Editing a nanobody against an alpha/beta fold hydrolase

A loop phenylalanine stood out in the binding site on the target, an alpha/beta fold hydrolase from Pseudomonadota. Nothing here was measured experimentally: structures and binding effects alike were computed.

Target sequence: MRSSLALLVLSGALAACTPATGPGSPAPAPGLYTQSFGNTPAKQVRTLIVVLHGDAPFAKPDYHYAFARAASDAVPQSIAVALLRPGYEDPQGHRSPGERGQTTGDNYTADRIATVAETIRHLQHRYGQARTVLVGHSGGAAIAADLASTYPGLVDGVVLVSCPCALPEWRKHMKTVSPTPLWDAPVTSLDPVKLVGGMLPSLRAAVLVGADDKTTPLRFSRLYAEALSLRGIATDFRIIPGKDHELLGDPEVISALQRLAAALPGKS

Starting nanobody, numbered sequentially along its chain: QLQLVESGGGLVQAGGSMRLSCAASGSIIGKTMGWHRQAPGKQRELVAAIYRDDTYYDDSVKGRFTISRDNTKNTVYLQMNSLKVEDTAVYYCARSTLPFLVAEYWGQGTQVTVSS

Predicted structure:
């Protein structure tokens, strides 16, 4: 069975933004495709925002570009960078190297997370005095949470939107609502709730979920927010009334990002 | 409040063709739309999905079924060719969210019966 049932919600709007590529371009990127938004000069950037899209085994995501633009407009002295996850292509034909996976939940693996971490390190080299906030939607939220656990101190905050953060329990849910034999196959994806012990207590987290989300029901975000709190991590948990899985564009997400960024101490 | 209404089902002989329609009471622009089916004694399964220009087909229907949509009519179609007895099922239109194919809204379904 090769049925792949993950769908990515695309915002439909192509950004008119040109990536920051000009004379004197930096050394070749670590392979993941990025788009950068914001006009803050590099040495004045206080907040580096990195944005990860969700799973889309048959679709070409670009909705996180629109979010990154909005985030750069909303967060003072920021640059927002949207990443195409390993193996993904966008509607304009840009591609990140690697393999995206066959289904949902099979591609939050240590090697893919390492590639995201290396991309963040390259960005931090460019924006060396900035605090880093990693924003993830759906599968991108699981990757963000796993990254914060396995690379403690690499990011200063996470914003987790519609997260399948209790991975085996979520895959069991998915088997019920979208039955296919593929959910029975073992995966090597990292489980955020099992790894929460790896996070530094100084991390700040926001966890957001739509009250009507049937793909990643709110119980998974509540469970993870509780696990973060037990670790002593400052956690801003929001259940958004009347909203479903397509939550990244909701104003409450920008508001949560603004609050989190404002709470981060400046670097010296 | 979104309503999805399927039509076009019925009886057809094996090897024949049939076109299903799904009229939505609201805009389908920017949404993921899909067709699912439930055969007697089986679980409901995704058959085809469409988002913008990206389409998905289950392996059992690739090359025989085509999903399409008309955004101006808020309508999604499933063209089914070379029908087999195994295609007999109730077919449901659905609107799904990303990144997964979990339907948030369902139609009431339309019966497709393929006779040998």
């Amino acid at each position: 069975m090769r049925s792949s049932l993950a769908l990515l919600v695309l915002s439909g709007a192509l950004a008119a933004c040109t990536p920051a590529t000009g004379p004197g371009s930096p050394a070749p990127a670590p392979g993941l495709y990025t788009q950068s938004f914001g006009n803050t000069p590099a040495k004045q950037v206080r907040t580096l925002i990195v944005v990860l899209h969700g799973d889309a085994p048959f679709a070409k995501p670009d909705y996180h570009y629109a979010f990154a633009r909005a985030a750069s407009d909303a967060v003072p002295q920021s640059i927002a960078v949207a990443l195409l996850r390993p193996g993904y292509e966008d509607p304009q034909g840009h591609r990140s190297p690697g393999e995206r996976g066959q289904t949902t939940g099979d591609n939050y693996t240590a090697d893919r997370i390492a590639t995201v971490a290396e991309t963040i390190r390259h960005l931090q080299h460019r924006y060396g005095q900035a605090r880093t906030v990693l924003v993830g939607h759906s599968g991108g939220a699981a990757i963000a949470a796993d990254l914060a656990s396995t690379y403690p101190g690499l990011v200063d905050g996470v914003v987790l939107v519609s997260c399948p953060c209790a991975l085996p329990e979520w895959r069991k849910h998915m088997k019920t609502v979208s039955p296919t034999p593929l959910w029975d196959a073992p995966v090597t994806s990292l489980d955020p709730v099992k790894l929460v012990g790896g996070m530094l207590p100084s991390l700040r987290a926001a966890v957001l979920v739509g009250a009507d989300d049937k793909t990643t029901p709110l119980r998974f975000s509540r469970l993870y927010a509780e696990a973060l709190s037990l670790r002593g991590i400052a956690t801003d948990f929001r259940i958004i009334p009347g909203k479903d899985h397509e939550l990244l564009g909701d104003p409450e997400v920008i508001s949560a990002l603004q609050r989190l960024a404002a709470a981060l101490p400046g670097k010296s | 409040q979104l309503q999805l209404v399927e039509s076009g089902g019925g009886l057809v002989q094996a090897g024949g063709s049939m076109r299903l329609s799904c009229a939505a009471s609201g805009s389908i622009i920017g949404k993921t739309m899909g067709w699912h089916r439930q055969a007697p004694g089986k679980q409901r399964e995704l058959v085809a999905a469409i988002y913008r220009d990206d389409t998905y087909y289950d392996d059992s229907v690739k090359g025989r079924f085509t999903i399409s949509r008309d955004n101006t009519k808020n309508t999604v179609y499933l063209q089914m060719n070379s029908l087999k007895v195994e295609d007999t099922a109730v077919y449901y239109c659905a609107r799904s969210t990303l990144p997964f194919l979990v339907a948030e809204y369902w139609g009431q379904g339309t019966q497709v019966t393929v006779s040998s």

That phenylalanine, target Phe58, lay against Ala49, Asp54 and Tyr56 of the binder's second recognition loop, CDR2. The binder's CDR3 met target Met174, Val177, Lys214, Thr215, His245 and Glu246. Salt bridges joined binder Lys31 to target Glu246 and binder Arg52 to target Asp62. Each variant was made by editing the best binder so far, called the incumbent.

Gly30Ala + Tyr56Thr was far inferior to the starting design by the score. Gly30 in CDR1 had made no lasting contact, whereas Tyr56 had rested on target Phe58. The variant could not be placed reliably on the target. Threonine may have been too small to replace the ring, but the effect of losing a flexible glycine could not be separated out.

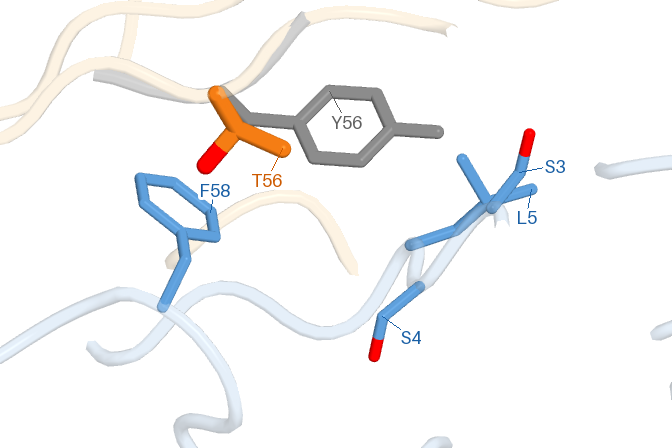
Tyr56Thr near target Leu5 and Phe58, with the variant laid onto the earlier pose, the old side chain gray, the new one orange and target residues blue. Dashes in these pictures mark polar contacts in a single prediction; the text counts only contacts that most of the models share.

Leu101Asn + Val102Trp, in CDR3, was predicted to be severely damaging. Leu101 had only grazed target Phe58 and Ser178, while Val102 had nestled against target Met174, Val177 and Thr215. No dependable binding geometry emerged. An indole could have crowded a space suited to valine, although the polar asparagine might also have contributed.

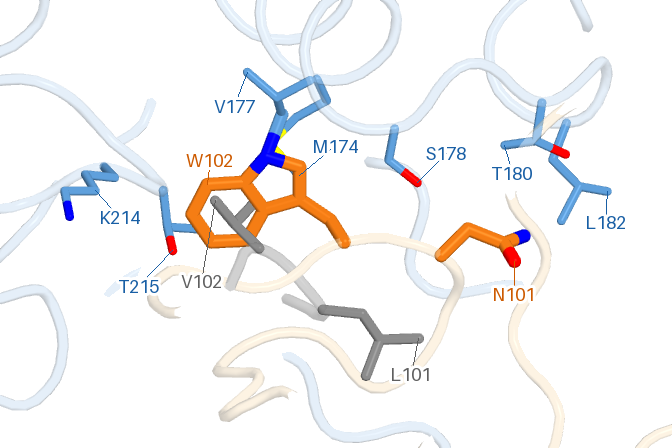
Leu101Asn + Val102Trp near target Met174, Val177, Ser178 and Thr215.

Lys31Arg + Ser96Leu was expected to be a much stronger binder and became the incumbent. In CDR1, the lysine's salt bridge to target Glu246 gave way to an arginine that only brushed target Asp244 and Glu246. Binder position 96, in CDR3, had marginal contact with Glu246 both before and after. The nanobody shifted, however: its Thr97 left target Glu246, while its Leu98 settled against target Ala56 and Tyr63 and formed a backbone hydrogen bond to Glu246. The gain probably came from this reseating, which could not be assigned to either edit alone. Both were carried forward.

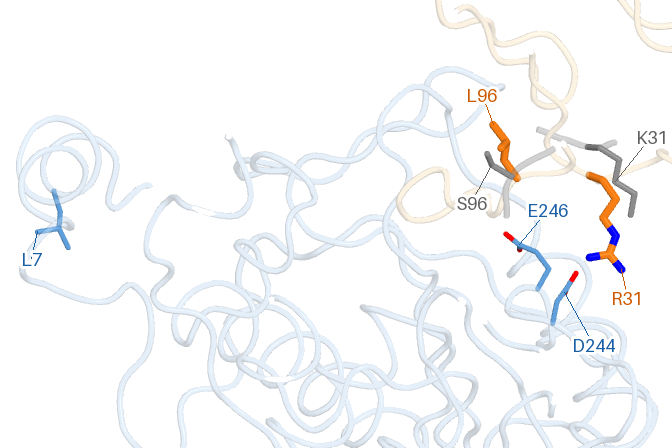
Lys31Arg + Ser96Leu near target Asp244 and Glu246.

Arg31Ala + Phe100Asn proved far inferior to the new incumbent by the score. Ala31 gave up the arginine's faint contacts. In the shifted pose, Phe100 of CDR3 had occupied a pocket lined by target Asp55, Thr103, Trp170, Met174, Trp183 and Thr215, with a backbone hydrogen bond to target Ser178. Asn100 reached only Trp170, Met174 and Thr215. A small amide seemed a poor filler for this partly hydrophobic pocket, though the edits were not tested apart.

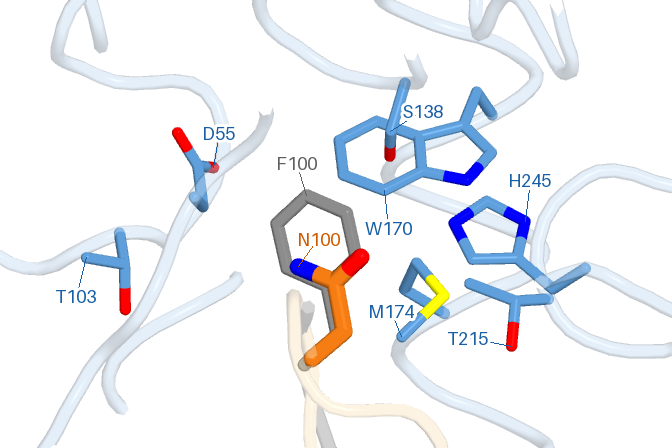
Phe100Asn among target Asp55, Trp170, Met174 and Thr215.

Tyr56Arg was predicted to be very damaging. Arginine still lay against target Phe58, as tyrosine had, but two CDR3 contacts vanished: binder Pro99 with target Ser138, and binder Leu101 with target Pro57. A flexible, charged chain may have supported Phe58 less well than a ring, with effects that spread beyond CDR2.

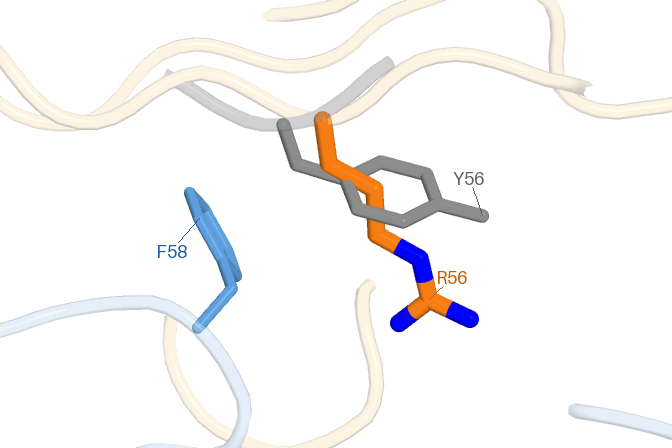
Tyr56Arg beside target Phe58.

With Asp54Met, a much weaker binder was expected. The CDR2 aspartate had touched target Phe58 and Ala59 and hydrogen-bonded to the backbone of target Lys60. The variant's placement was uncertain. Methionine is a poor hydrogen-bond acceptor, so losing this anchor on the target loop was a plausible cause.

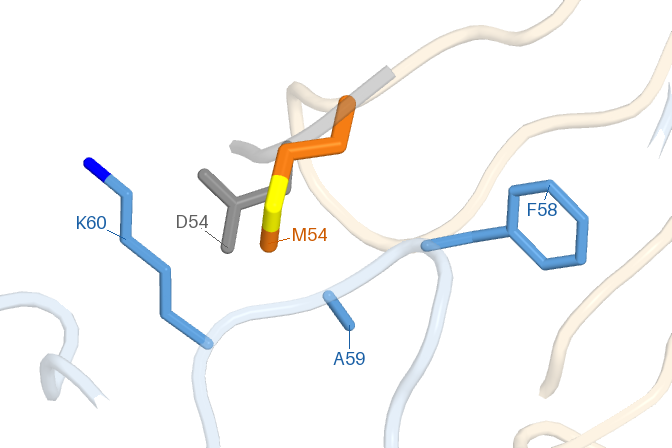
Asp54Met beside target Phe58, Ala59 and Lys60.

Leu98Pro + Pro99Lys was far inferior by the score. Leu98 had contacted target Ala56 and Tyr63, and Pro99 had fitted against target Asp55, Ser138 and His245. No trustworthy complex was obtained. Proline lacks an amide hydrogen and might have broken the backbone bond from position 98 to target Glu246, while lysine might have been too long or unsuitably charged for position 99.

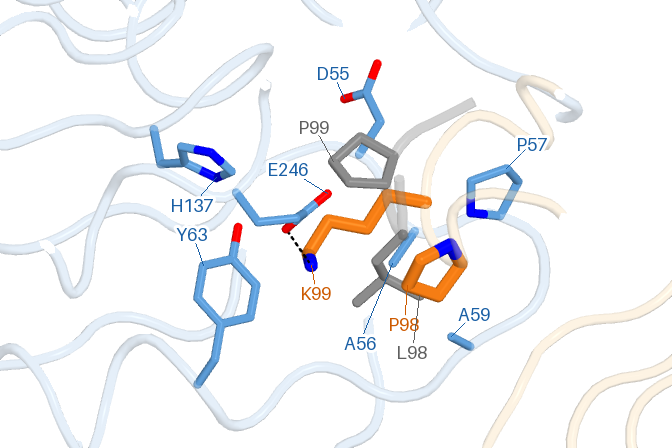
Leu98Pro + Pro99Lys near target Asp55, Ala56, Tyr63 and Glu246.

Phe100Met was expected to be a weaker binder. Methionine retained target Asp55, Trp170, Met174 and Thr215, but lost Thr103, Trp183 and the backbone bond to Ser178. Binder Arg31 gained contact with target Glu246, which did not make up the difference. A flexible hydrophobic chain apparently replaced only part of what the flat ring supplied.

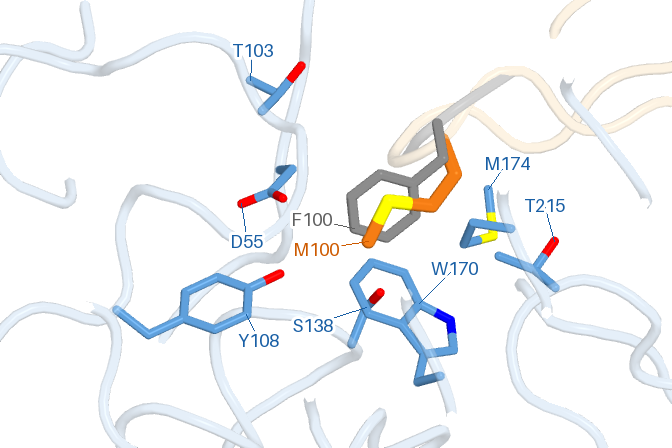
Phe100Met among target Asp55, Thr103, Trp170 and Met174.

Thr32Leu + Tyr51His was predicted to be heavily damaging. Thr32 in CDR1 and Tyr51 in CDR2 had both leaned on target Phe58, and Tyr51 also on target Ala59. The variant had no reliable pose. Enlarging one side chain while shrinking the other may have distorted the surface that cradled Phe58.

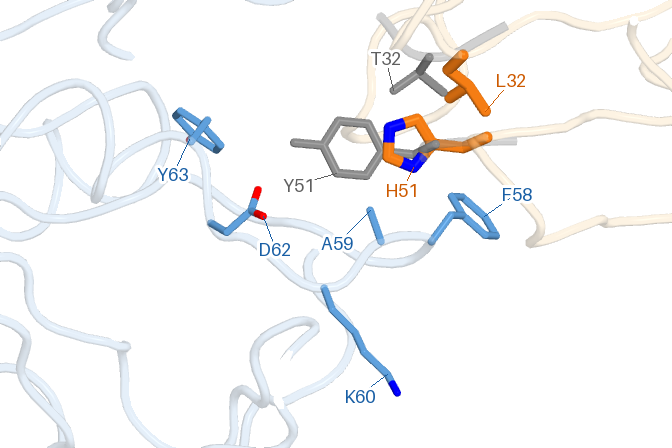
Thr32Leu + Tyr51His near target Phe58, Ala59 and Tyr63.

Pro99His was predicted to be tolerated, about level with the incumbent, and was not kept. Histidine preserved the proline's contacts with target Asp55, Ser138 and His245, added Gly54, Tyr63 and His137, and hydrogen-bonded to target Tyr63, His137 and Glu246. Binder Arg31 also gained contact with Glu246. These extra interactions brought no clear benefit, perhaps because burying a polar ring cost as much as they returned.

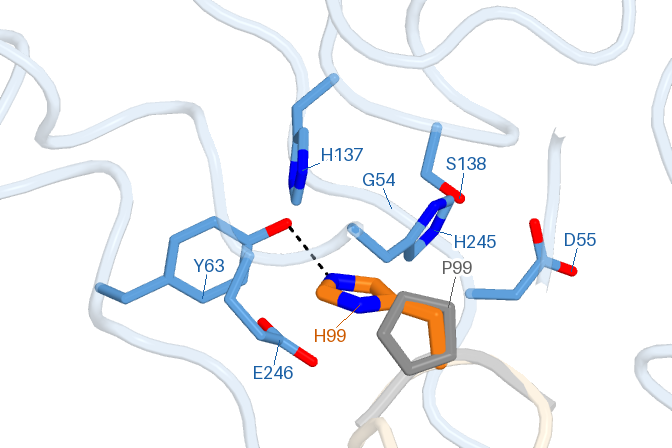
Pro99His among target Tyr63, His137, Ser138 and Glu246.

Arg52Leu + Phe100Tyr was expected to bind far more weakly. Leucine removed the CDR2 charge that had paired with target Asp62, and tyrosine added a hydroxyl to the ring that had sat by target Trp170 and Met174. Either could have hurt, and the modelled complex was too uncertain to show new contacts.

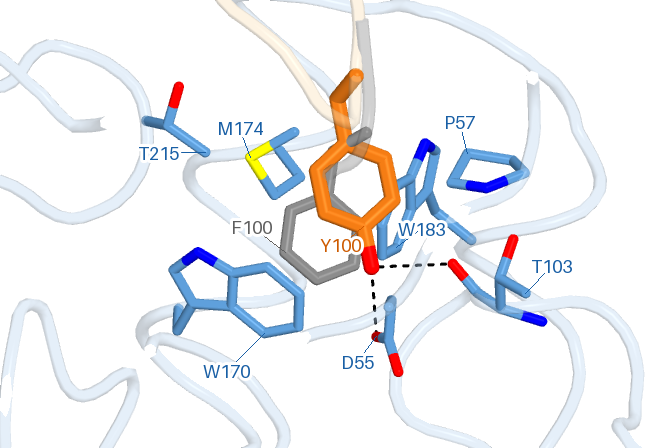
Phe100Tyr among target Asp55, Trp170, Met174 and Trp183.

By the score, Phe100Trp was inferior. The indole kept target Met174 and Trp183, and the backbone bond to Ser178 survived. It also reached target Leu5 and bonded to the Thr103 backbone, but left Asp55, Trp170 and Thr215. Elsewhere, binder Tyr56 gained a hydrogen bond to the backbone of target Ser4, while binder Ala49, Pro99 and Leu101 lost target Phe58, Ser138 and Pro57, respectively. The larger ring seemed unable to sit as phenylalanine had without disturbing the surrounding interface.

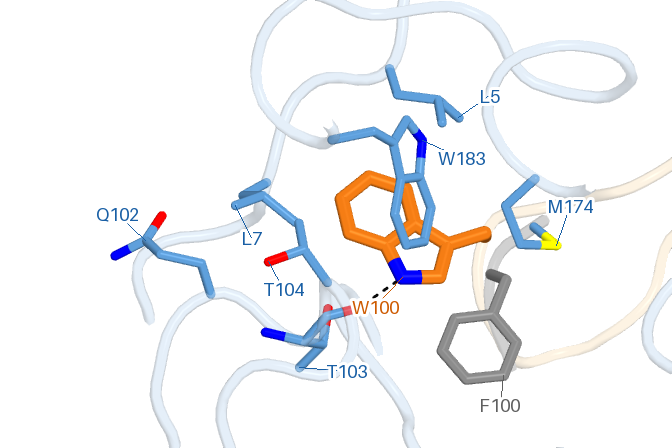
Phe100Trp near target Leu5, Thr103, Met174 and Trp183.

Leu98Lys + Phe100Tyr was predicted to be strongly damaging. Lys98 kept the backbone bond to target Glu246 but traded Ala56 and Tyr63 for Ala59 and Glu246. Tyr100 held most of the pocket and added hydrogen bonds to target Asp55 and the Thr103 backbone. Meanwhile, binder Ala49 parted from target Phe58, and binder Pro99 from target Asp55 and Ser138. Lost packing may have outweighed the new polar bonds, with each edit's share unknown.

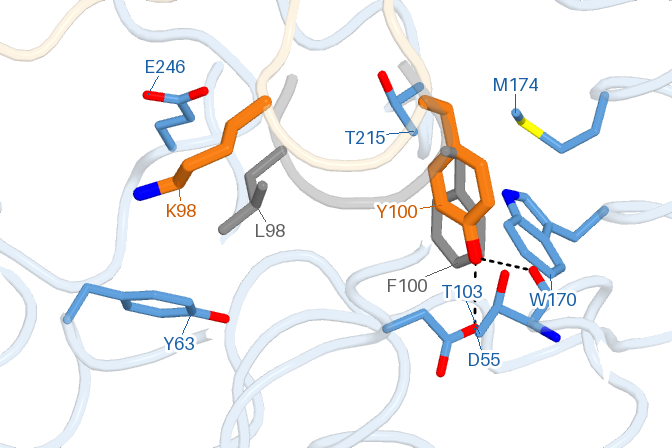
Leu98Lys + Phe100Tyr near target Asp55, Tyr63, Thr103 and Glu246.

Tyr56Phe was roughly equivalent by the score, so the incumbent kept its tyrosine. Both rings lay against target Phe58. Taken with the arginine result, this suggested that the aromatic ring mattered here and the hydroxyl was dispensable.

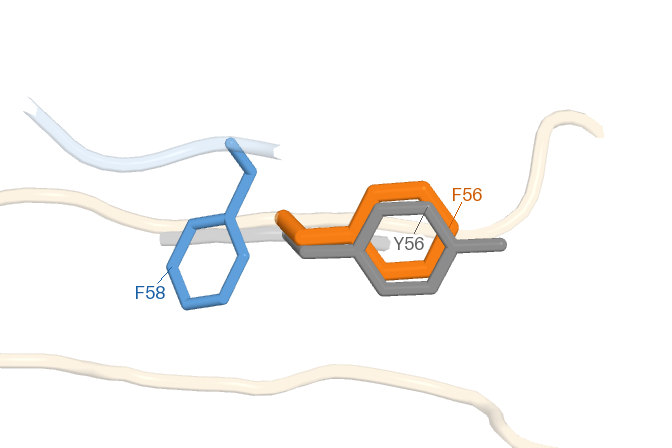
Tyr56Phe beside target Phe58.

Arg95Phe + Phe100Ile was expected to be a far weaker binder. Arg95 in CDR3 had formed a salt bridge with target Asp244, whereas Phe95 found no stable partner. Ile100 touched target Thr104, Met174, Trp183 and Thr215 but no longer Asp55, Thr103 or Trp170. Binder Thr32, Ala49 and Asp54 all came away from target Phe58, although binder Arg52 gained packing against target Asp62 and binder Pro99 a backbone bond to target Thr104. Removing both a charge pair and a ring may have unsettled the wider interface.

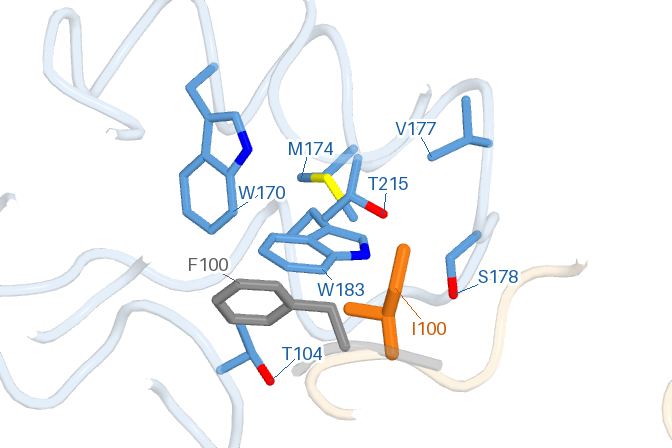
Phe100Ile among target Thr104, Met174, Trp183 and Thr215.

Pro99Asp was predicted to be advantageous and was adopted. Aspartate stayed against target Asp55 and His245 and formed hydrogen bonds to target Ser138 and His245, which proline's side chain could not make. Binder Phe100 exchanged target Thr103 and Trp183 for Thr104 and Gly105, and binder Thr97 lost a hydrogen bond to target Thr215. A compact acceptor reaching this serine and histidine apparently outweighed those losses and the like charge of nearby target Glu246. The tolerated His99 had hydrogen-bonded to other partners.

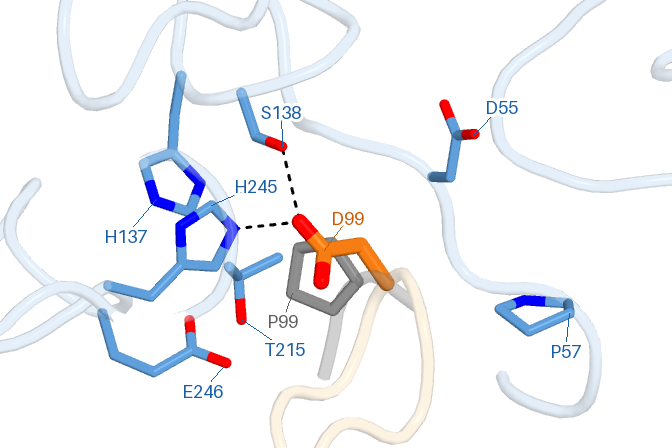
Pro99Asp among target Asp55, Ser138, His245 and Glu246.

The best design overall carried Lys31Arg + Ser96Leu + Pro99Asp. It was far superior to the start by the score, and its interface was predicted with confidence.

Final sequence: QLQLVESGGGLVQAGGSMRLSCAASGSIIGRTMGWHRQAPGKQRELVAAIYRDDTYYDDSVKGRFTISRDNTKNTVYLQMNSLKVEDTAVYYCARLTLDFLVAEYWGQGTQVTVSS

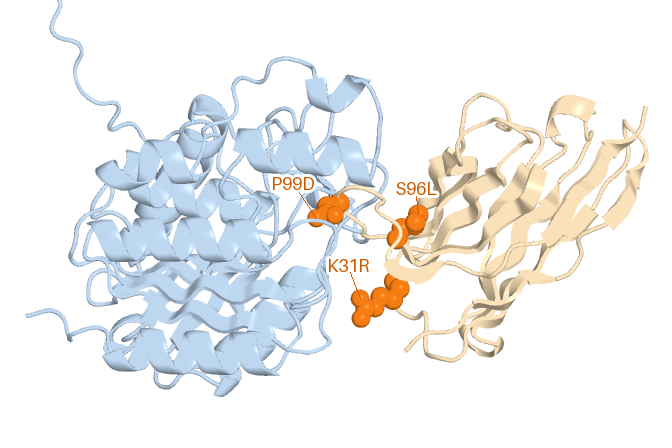
The whole final complex, with the target pale blue, the binder pale orange and the side chains of Lys31Arg + Ser96Leu + Pro99Asp as orange spheres.

The predictions favored a binder that held two neighboring parts of this target. Around target Phe58, they favored the cradle of binder Thr32, Ala49 and Tyr51, completed by an aromatic ring at position 56. Beside it, binder Asp54 accepted a hydrogen bond from the target backbone and binder Arg52 paired with target Asp62.

In CDR3, the preferred arrangement had a hydrophobic leucine at 98 against target Ala56 and Tyr63, a short hydrogen-bond acceptor at 99 facing target Ser138 and His245, and phenylalanine at 100 by target Trp170 and Met174. It retained a compact valine at 102 and a positive charge at 95 opposite target Asp244. Binder Arg31 and Leu96 were favored as a pair, apparently for the pose they produced. The clearest things to avoid, from single edits, were arginine at 56, methionine at 54, and either methionine or tryptophan at 100. Extra hydrogen bonds alone did not ensure better predicted binding, particularly when packing around target Phe58 was lost.